# Mutating a nanobody against a Leptospira GNAT acetyltransferase domain

Target, an acetyltransferase (GNAT) domain protein from Leptospira: MELPSYKDYFLKPISETNLELFQCDSELESYFKLDAQDSESELISKNYFLHCNGIEEPLVGFCLSNSAINTVLEFRQIIPHNTQYKAYPAVLIGRFATHSKYQGNGFGKIVLGLLKSWFITNNKTGCRFLIVDARKEAVNFYKNSGFEDYPEQPPDSNNILMYFDLKDFQLEVRKRIPEN

Starting nanobody, numbered sequentially along the chain: EVQLQASGGGLVQAGGSLRLSCAASGRTYNTIAAAWFRQAPGKEREFVTAINLAVGSTSYTDSVKGRFTISRDNAKNTVYLEMNSLKPEDTAVYYCATQLYTLEPDPDNPSDYNYWGQGTQVTVSS

Co-folded model of the target and the binder:
């Protein structure tokens, strides 16, 4: 399966990324440099980096896993059927870090856009939602990309579970160009 | 769903300047790029310039490089086209358009843009 791209921006798997050029928050940097390969070998995650032509450093590192999200009333209002699912299939965006030199430049938003496009076609499994367990300081970043708070947050969590409805995006992409 | 409102056109003498605006409303968070196209009488709509709304990178058709500048104000969901050193051949209806994230978009191709404004007339007299 070919990895997604947009103009000069493209993804590489971690196995093709020079991690010596990647710097970020120390906990996340340690994950990518020390733990990520074991996580992949155990089939727990897949790890990717955003690159750009003309920039040597990897710009954003992130990992993806299959997951599920429990149903809530809000999902019944947006999923138009009477089936009583207890959970819906999702992709979890785990560890998500922008290179420390390049923070605030919009590269994280590029990654989220590529993921939206990537998971609406040719998936090996069903996937209704992208989900993220966002640190409180990152919530606005995800809200500005169309993620919403999950209404039933775990007690005592320092993080906010958020979701993006891939079906809503798929319907928007399938619209024809409007007449002028 | 995104609605686009283009404005700022008018009549100007050659060598003059105009600033076009394209205000977006609605669900803009899925949009990767905005662009200006133009269509002169009897011609096909042609690409002028585009901007990536996330990172701010830009591209220009050769005939406007150095004279036109595209910019954005993400807080206002508005894209601007600053047009300087205008020439009579710049006379056209200018359309703004936005492009959703897709796997292989072509910023130069009108068919890859999902939402279009109504257009604003720019007329450059000699």
């Amino acid at each position: 399966m070919e990895l997604p791209s947009y103009k000069d921006y493209f993804l590489k798997p971690i196995s093709e990324t020079n991690l010596e050029l990647f710097q970020c928050d120390s906990e996340l940097e340690s994950y990518f440099k020390l733990d990520a390969q074991d996580s992949e070998s155990e089939l727990i995650s897949k790890n990717y980096f955003l690159h750009c032509n003309g920039i040597e450093e990897p710009l954003v590192g992130f990992c993806l896993s299959n997951s599920a999200i429990n149903t809530v009333l809000e999902f019944r209002q947006i999923i138009p059927h009477n089936t009583q699912y207890k959970a819906y299939p999702a992709v979890l965006i785990g560890r998500f870090a922008t290179h420390s030199k390049y923070q605030g430049n919009g590269f994280g938003k590029i990654v989220l856009g590529l993921l939206k496009s990537w998971f609406i076609t040719n998936n090996k499994t069903g996937c209704r939602f992208l989900i993220v367990d966002a640190r409180k300081e990152a919530v606005n970043f995800y809200k500005n990309s169309g993620f919403e708070d999950y209404p039933e947050q775990p007690p005592d969590s320092n993080n906010i579970l958020m979701y993006f409805d891939l079906k809503d995006f798929q319907l928007e992409v399938r619209k024809r160009i409007p007449e002028n | 769903e995104v609605q686009l409102q283009a404005s700022g056109g008018g009549l100007v003498q050659a060598g003059g300047s105009l600033r076009l605006s394209c205000a977006a409303s609605g669900r803009t968070y899925n949009t990767i790029a905005a662009a200006w196209f133009r269509q002169a009488p009897g011609k096909e709509r042609e690409f002028v310039t585009a901007i990536n709304l996330a990172v701010g990178s830009t591209s220009y058709t050769d005939s406007v490089k150095g004279r036109f500048t595209i910019s954005r104000d993400n807080a206002k969901n508005t894209v601007y086209l600053e047009m300087n050193s205008l020439k009579p051949e710049d006379t056209a209806v200018y359309y703004c358009a936005t492009q959703l994230y897709t796997l292989e978009p072509d910023p130069d191709n009108p068919s890859d843009y999902n939402y279009w404004g109504q257009g604003t007339q720019v007329t450059v007299s000699s």

All structures and binding outcomes described here were computed, and none was measured in an experiment.

## Step 1: Tyr101 to Lys

This CDR3 mutation was predicted to be strongly deleterious. Tyr101 had rested on a target helix at Gly113, hydrogen bonding to the backbone of Lys109 and, through its own backbone, to Ser117. With lysine, no reliable complex emerged. Losing the ring and bringing a positive charge near the target's Lys109 and Lys116 may both have hurt.

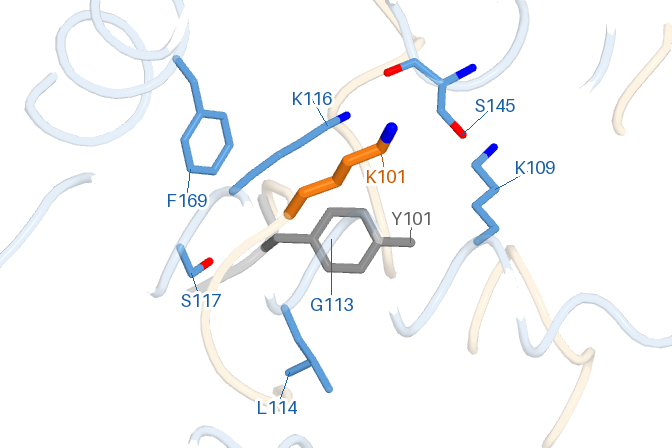
Tyr101 to Lys overlaid on the parent's pose near target Lys109, Gly113 and Ser117, with the old side chain gray, the new one orange and target residues blue. Throughout, dashed lines are the polar contacts of just the one model drawn; the text goes by what most predictions agree on, which may be fewer bonds.

## Step 2: Asp112 to Ser

The prediction for this CDR3 change was neutral. Neither aspartate nor serine touched the target consistently, and the starting design remained the parent.

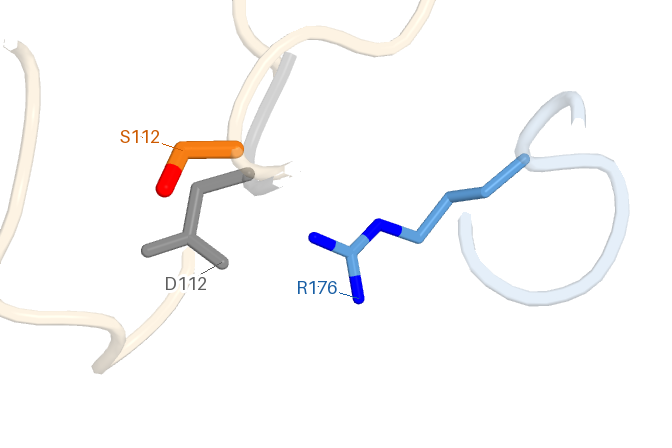
Asp112 to Ser, with target Arg176.

## Step 3: Leu100 to Arg

Arginine at this CDR3 position was predicted to be very harmful. Leu100 had lain against the target's helical Glu172 and Val173, whereas the variant could not be docked with confidence. A nearby glutamate might seem to invite arginine, but the site probably needed a compact, nonpolar side chain.

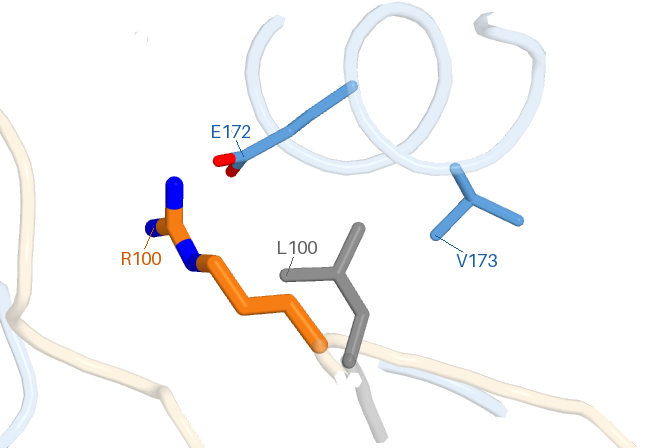
Leu100 to Arg overlaid on the parent's pose, beside target Glu172 and Val173.

## Step 4: Pro110 to Asn

Replacing this CDR3 proline was predicted to be harmless, though it brought no gain and was not kept. Neither residue made a lasting contact with the target.

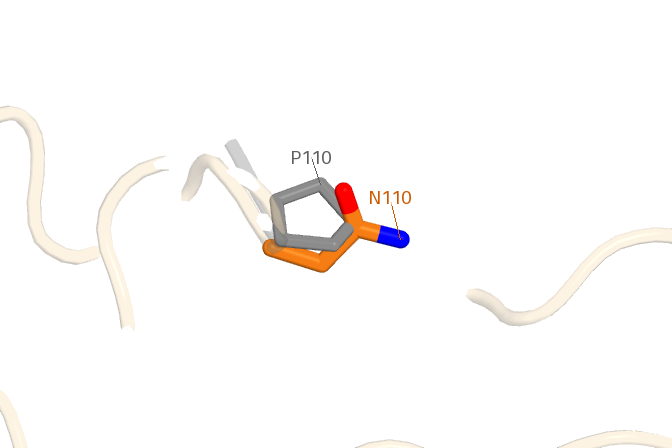
Pro110 to Asn, with no target residue close enough to draw.

## Step 5: Tyr101 to Phe

Removing the hydroxyl was predicted to be beneficial, and this variant became the parent. Position 101 gave up its hydrogen bonds to the target's Lys109 and Ser117, but the ring now packed against Tyr6, Ile110 and Leu114 as well as Gly113. The nanobody's Asn52 also gained a hydrogen bond to target Tyr6. Without a hydroxyl to satisfy, the ring could apparently settle into a hydrophobic patch, where glycine's lack of a side chain left room against the helix.

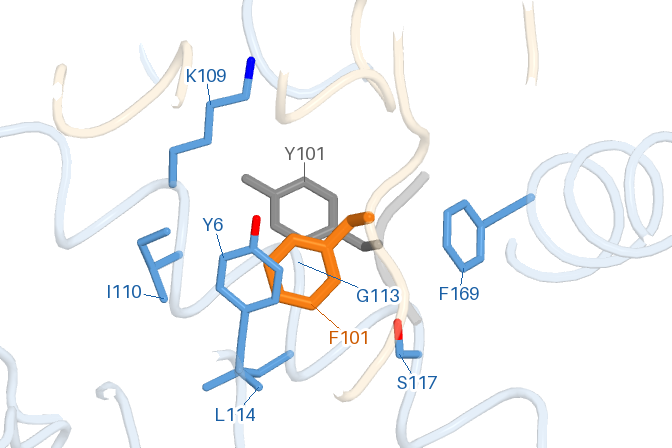
Tyr101 to Phe among target Tyr6, Lys109, Ile110, Gly113, Leu114 and Ser117.

## Step 6: Phe101 to Thr

Threonine was predicted to be deleterious. It kept target Gly113 and restored the backbone hydrogen bond to Ser117, but lost Tyr6, Ile110 and Leu114. Elsewhere in the nanobody, Thr102 gained target Val173 while Asn52 lost its bond to Tyr6. The short side chain probably left the patch underfilled.

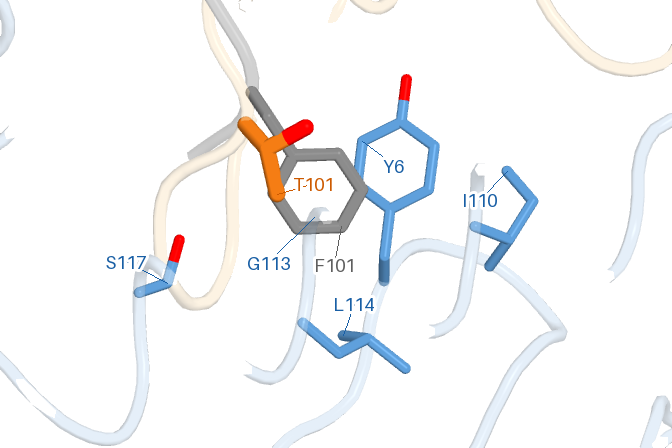
Phe101 to Thr, with target Tyr6, Ile110, Gly113, Leu114 and Ser117.

## Step 7: Tyr29 to Phe

In CDR1, losing a hydroxyl was predicted to be harmful. Both rings lay against the target's Ser145, Gly146 and Phe164, but only tyrosine hydrogen bonded to Asp168. That bond was the likely difference: unlike the hydroxyl at position 101, this one seemed worth keeping.

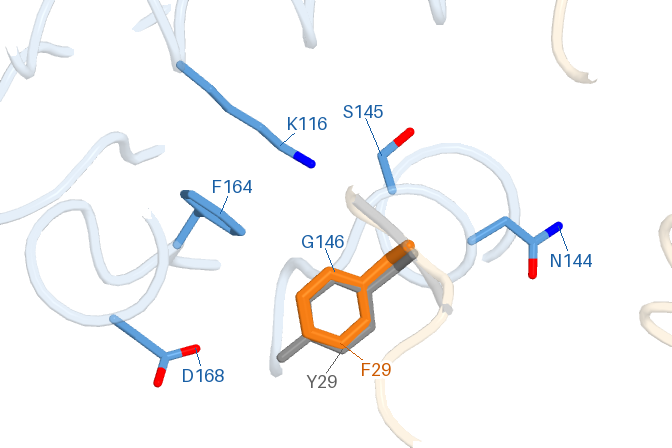
Tyr29 to Phe beside target Ser145, Gly146, Phe164 and Asp168.

## Step 8: Glu104 to Leu

This CDR3 mutation was predicted to be deleterious. Neither side chain held a steady contact, although the nanobody's Phe101 lost touch with target Ile110. An indirect effect on the loop was possible, but the contacts gave no clear explanation.

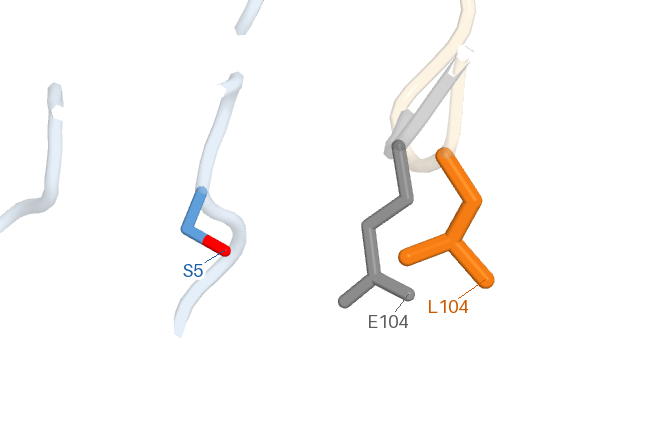
Glu104 to Leu, with target Ser5.

## Step 9: Phe101 to His

Histidine was predicted to be harmful. It retained the target's Tyr6, Gly113 and Leu114 and added hydrogen bonds to Ser117 and the Gly113 backbone. However, it lost Ile110, and the nanobody's Asn52 let go of Tyr6. The new bonds presumably could not repay the cost of burying a smaller, polar ring.

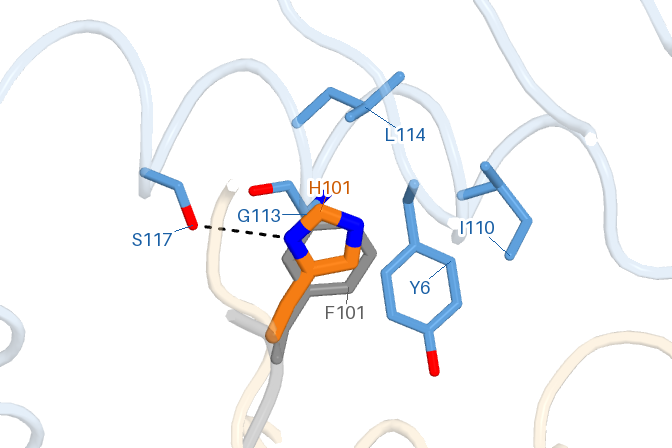
Phe101 to His, with target Tyr6, Ile110, Gly113, Leu114 and Ser117.

## Step 10: Phe101 to Glu

A strongly deleterious effect was predicted for glutamate. The phenylalanine's packing gave way to a complex too uncertain to interpret. Since lysine had fared similarly, the patch appeared to reject charge of either sign, despite the target's nearby lysines.

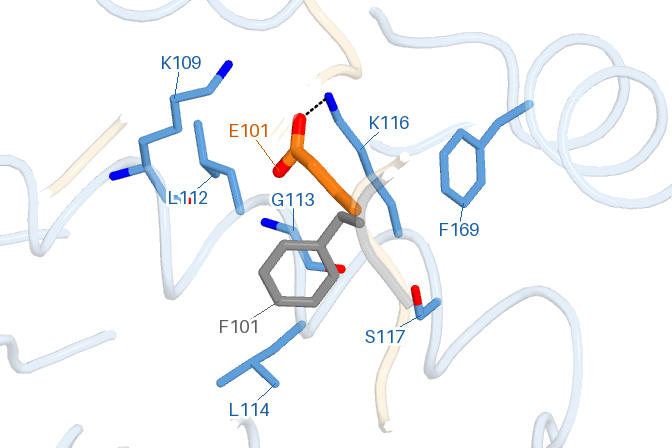
Phe101 to Glu near target Lys109, Gly113, Leu114, Lys116 and Ser117.

## Step 11: Pro107 to Glu

This CDR3 mutation was predicted to be helpful and was carried forward alongside Phe101. In the parent, Pro107 had no stable partner. Glutamate lay along Lys7, in a loop near the target's N terminus, and formed a salt bridge with it. That pairing probably outweighed the accompanying loss of contact between the nanobody's Phe101 and target Ile110.

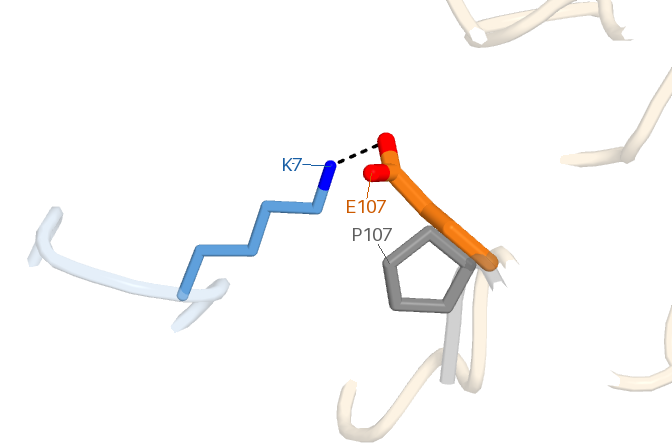
Pro107 to Glu beside target Lys7.

## Step 12: Tyr29 to Glu

The predicted effect was deleterious. Glutamate kept the target's Ser145 and Gly146 but exchanged Phe164 for Asn144. Within the nanobody, Asn30 picked up Phe164, Phe101 regained Ile110 and a backbone bond to Ser117, and Pro105 lost Lys7. Those gains apparently could not replace the aromatic ring, and a carboxylate near target Asp168 may have added repulsion.

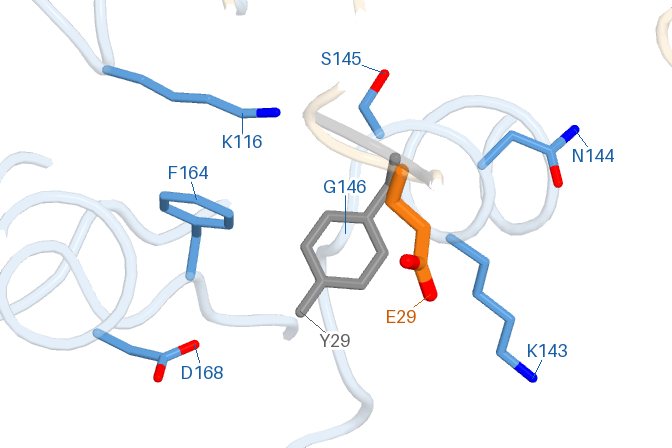
Tyr29 to Glu, with target Asn144, Ser145, Gly146, Phe164 and Asp168.

## Step 13: Ile32 to Arg

This CDR1 change was predicted to be severely harmful. Ile32 had leaned on target Tyr6, and the arginine variant found no dependable binding mode. A long, charged side chain probably fitted poorly beside the hydrophobic patch.

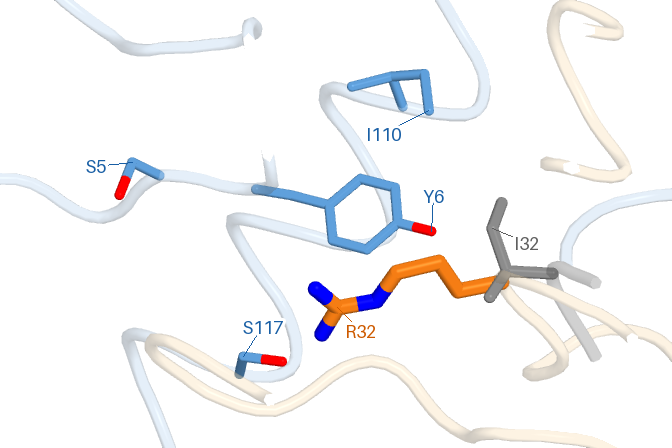
Ile32 to Arg near target Ser5, Tyr6, Ile110 and Ser117.

## Step 14: Leu100 to Tyr

Tyrosine was predicted to be highly deleterious. As with arginine, leucine's contacts with the target's Glu172 and Val173 gave way to an unreliable model. Both replacements were larger and more polar than leucine, suggesting a snug site, although size and polarity could not be separated.

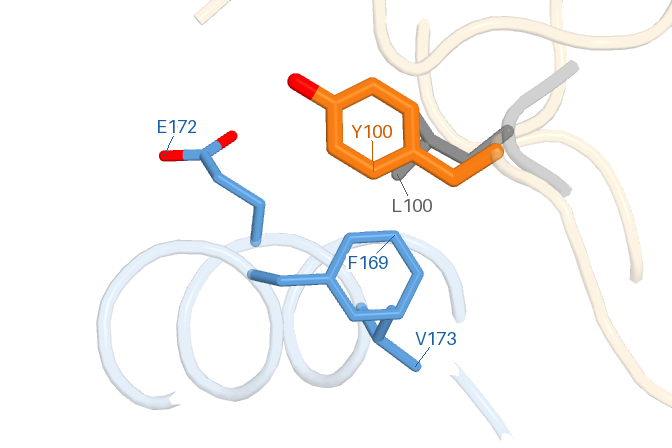
Leu100 to Tyr, with target Phe169, Glu172 and Val173.

## Step 15: Phe101 to Met

Methionine was predicted to be harmful. It matched the parent's contacts with target Tyr6, Gly113 and Leu114, and added Ile110 and a backbone bond to Ser117, while the nanobody's Pro105 lost Lys7. Touching the same patch was evidently not enough; a flat, rigid ring may have filled it better than a flexible chain.

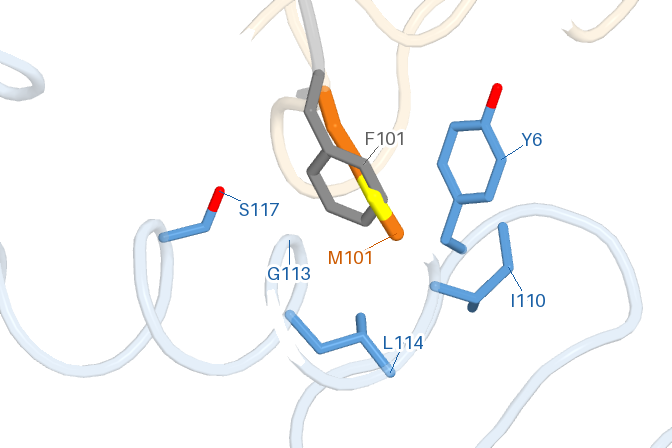
Phe101 to Met among target Tyr6, Ile110, Gly113, Leu114 and Ser117.

## Step 16: Ala54 to His

In CDR2, this substitution was predicted to be strongly deleterious. Ala54 had touched target Lys109, and histidine reached Ile110 too. The nanobody's Phe101 also regained Ile110, while Pro105 lost Lys7. These shifts hardly explained so large a penalty, though crowding against the helix was one possibility.

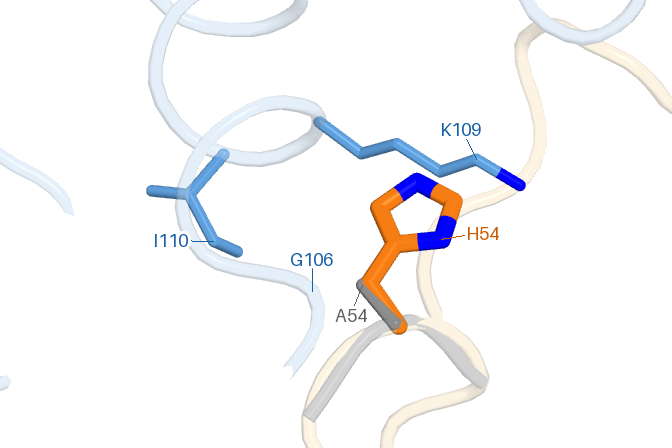
Ala54 to His beside target Gly106, Lys109 and Ile110.

## Step 17: Val55 to Leu

This CDR2 mutation was predicted to be neutral and was not retained. Leucine kept valine's contacts with the target's Phe107 and Ile110 and traded Gly106 for Tyr9, while the nanobody's Phe101 again touched Ile110. This hydrophobic surface seemed to accept either aliphatic residue.

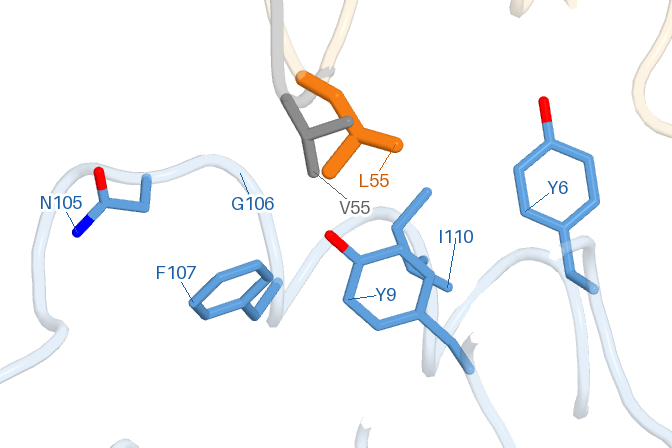
Val55 to Leu, with target Tyr9, Gly106, Phe107 and Ile110.

## Step 18: Asp112 to Ser

On the parent carrying Phe101 and Glu107, serine was predicted to be beneficial and was kept. As in step 2, where it had been neutral, neither residue engaged the target steadily, so the contacts did not explain the gain. It could have reflected altered loop behavior or charge in the new background, or simply variation between predictions.

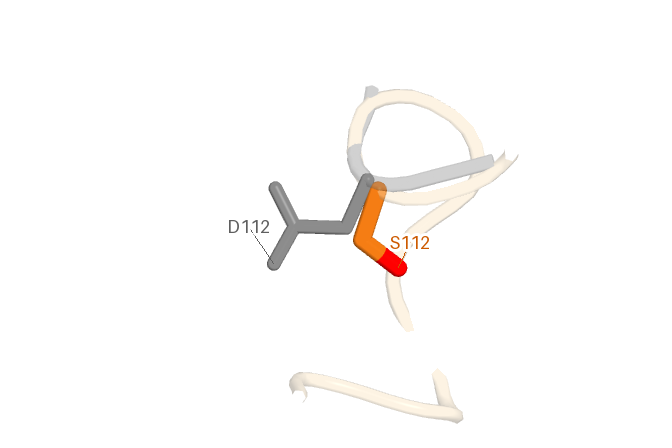
Asp112 to Ser, with no target residue near enough to show.

## The resulting design

The best design combined Tyr101 to Phe, Pro107 to Glu and Asp112 to Ser. Its interface was modelled with confidence, and it was predicted to bind far better than the starting nanobody.

Its sequence: EVQLQASGGGLVQAGGSLRLSCAASGRTYNTIAAAWFRQAPGKEREFVTAINLAVGSTSYTDSVKGRFTISRDNAKNTVYLEMNSLKPEDTAVYYCATQLFTLEPDEDNPSSYNYWGQGTQVTVSS

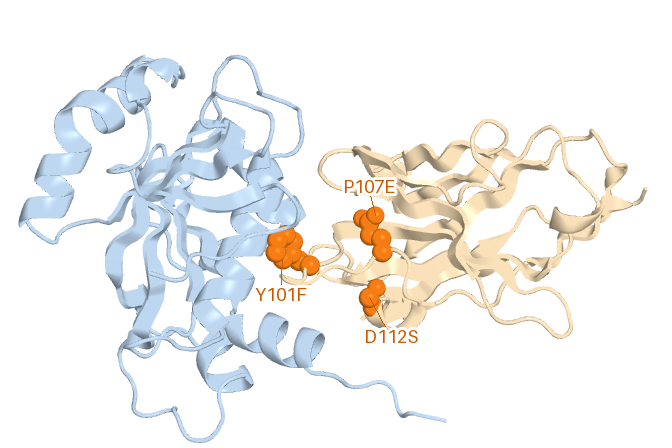
The whole final complex, with the target pale blue, the nanobody pale orange and side chains that differ from the start as orange spheres.

## What the predictions favored for this target

The predictions favored a nonpolar aromatic ring at nanobody position 101, against the target's Tyr6, Gly113 and Leu114. Phenylalanine outperformed smaller, more polar and more flexible alternatives, and either charge was especially damaging. Around it, the models preferred leucine at 100 against target Glu172 and Val173, isoleucine at 32 against Tyr6, and a small alanine at 54 against Lys109. Valine or leucine served at 55, over target Phe107 and Ile110.

Polar groups were favored where they had a suitable partner: tyrosine at 29, with its ring on target Phe164 and its hydroxyl able to reach Asp168, and glutamate at 107, paired with Lys7. The final model also joined the nanobody's Arg27 to Asp168, Asn30 to Lys116 and Glu172, Asn52 to Tyr6, and Tyr115 to Glu172, with Leu103 and Pro105 packing on the target's N-terminal loop, though none of these was tested by mutation. Glutamate over leucine at 104 and serine at 112 were preferred without a clear structural reason.

Above all, the predictions argued against placing charged or bulkier polar side chains at the compact hydrophobic contacts, and against assuming that extra hydrogen bonds or contacts would make a better design.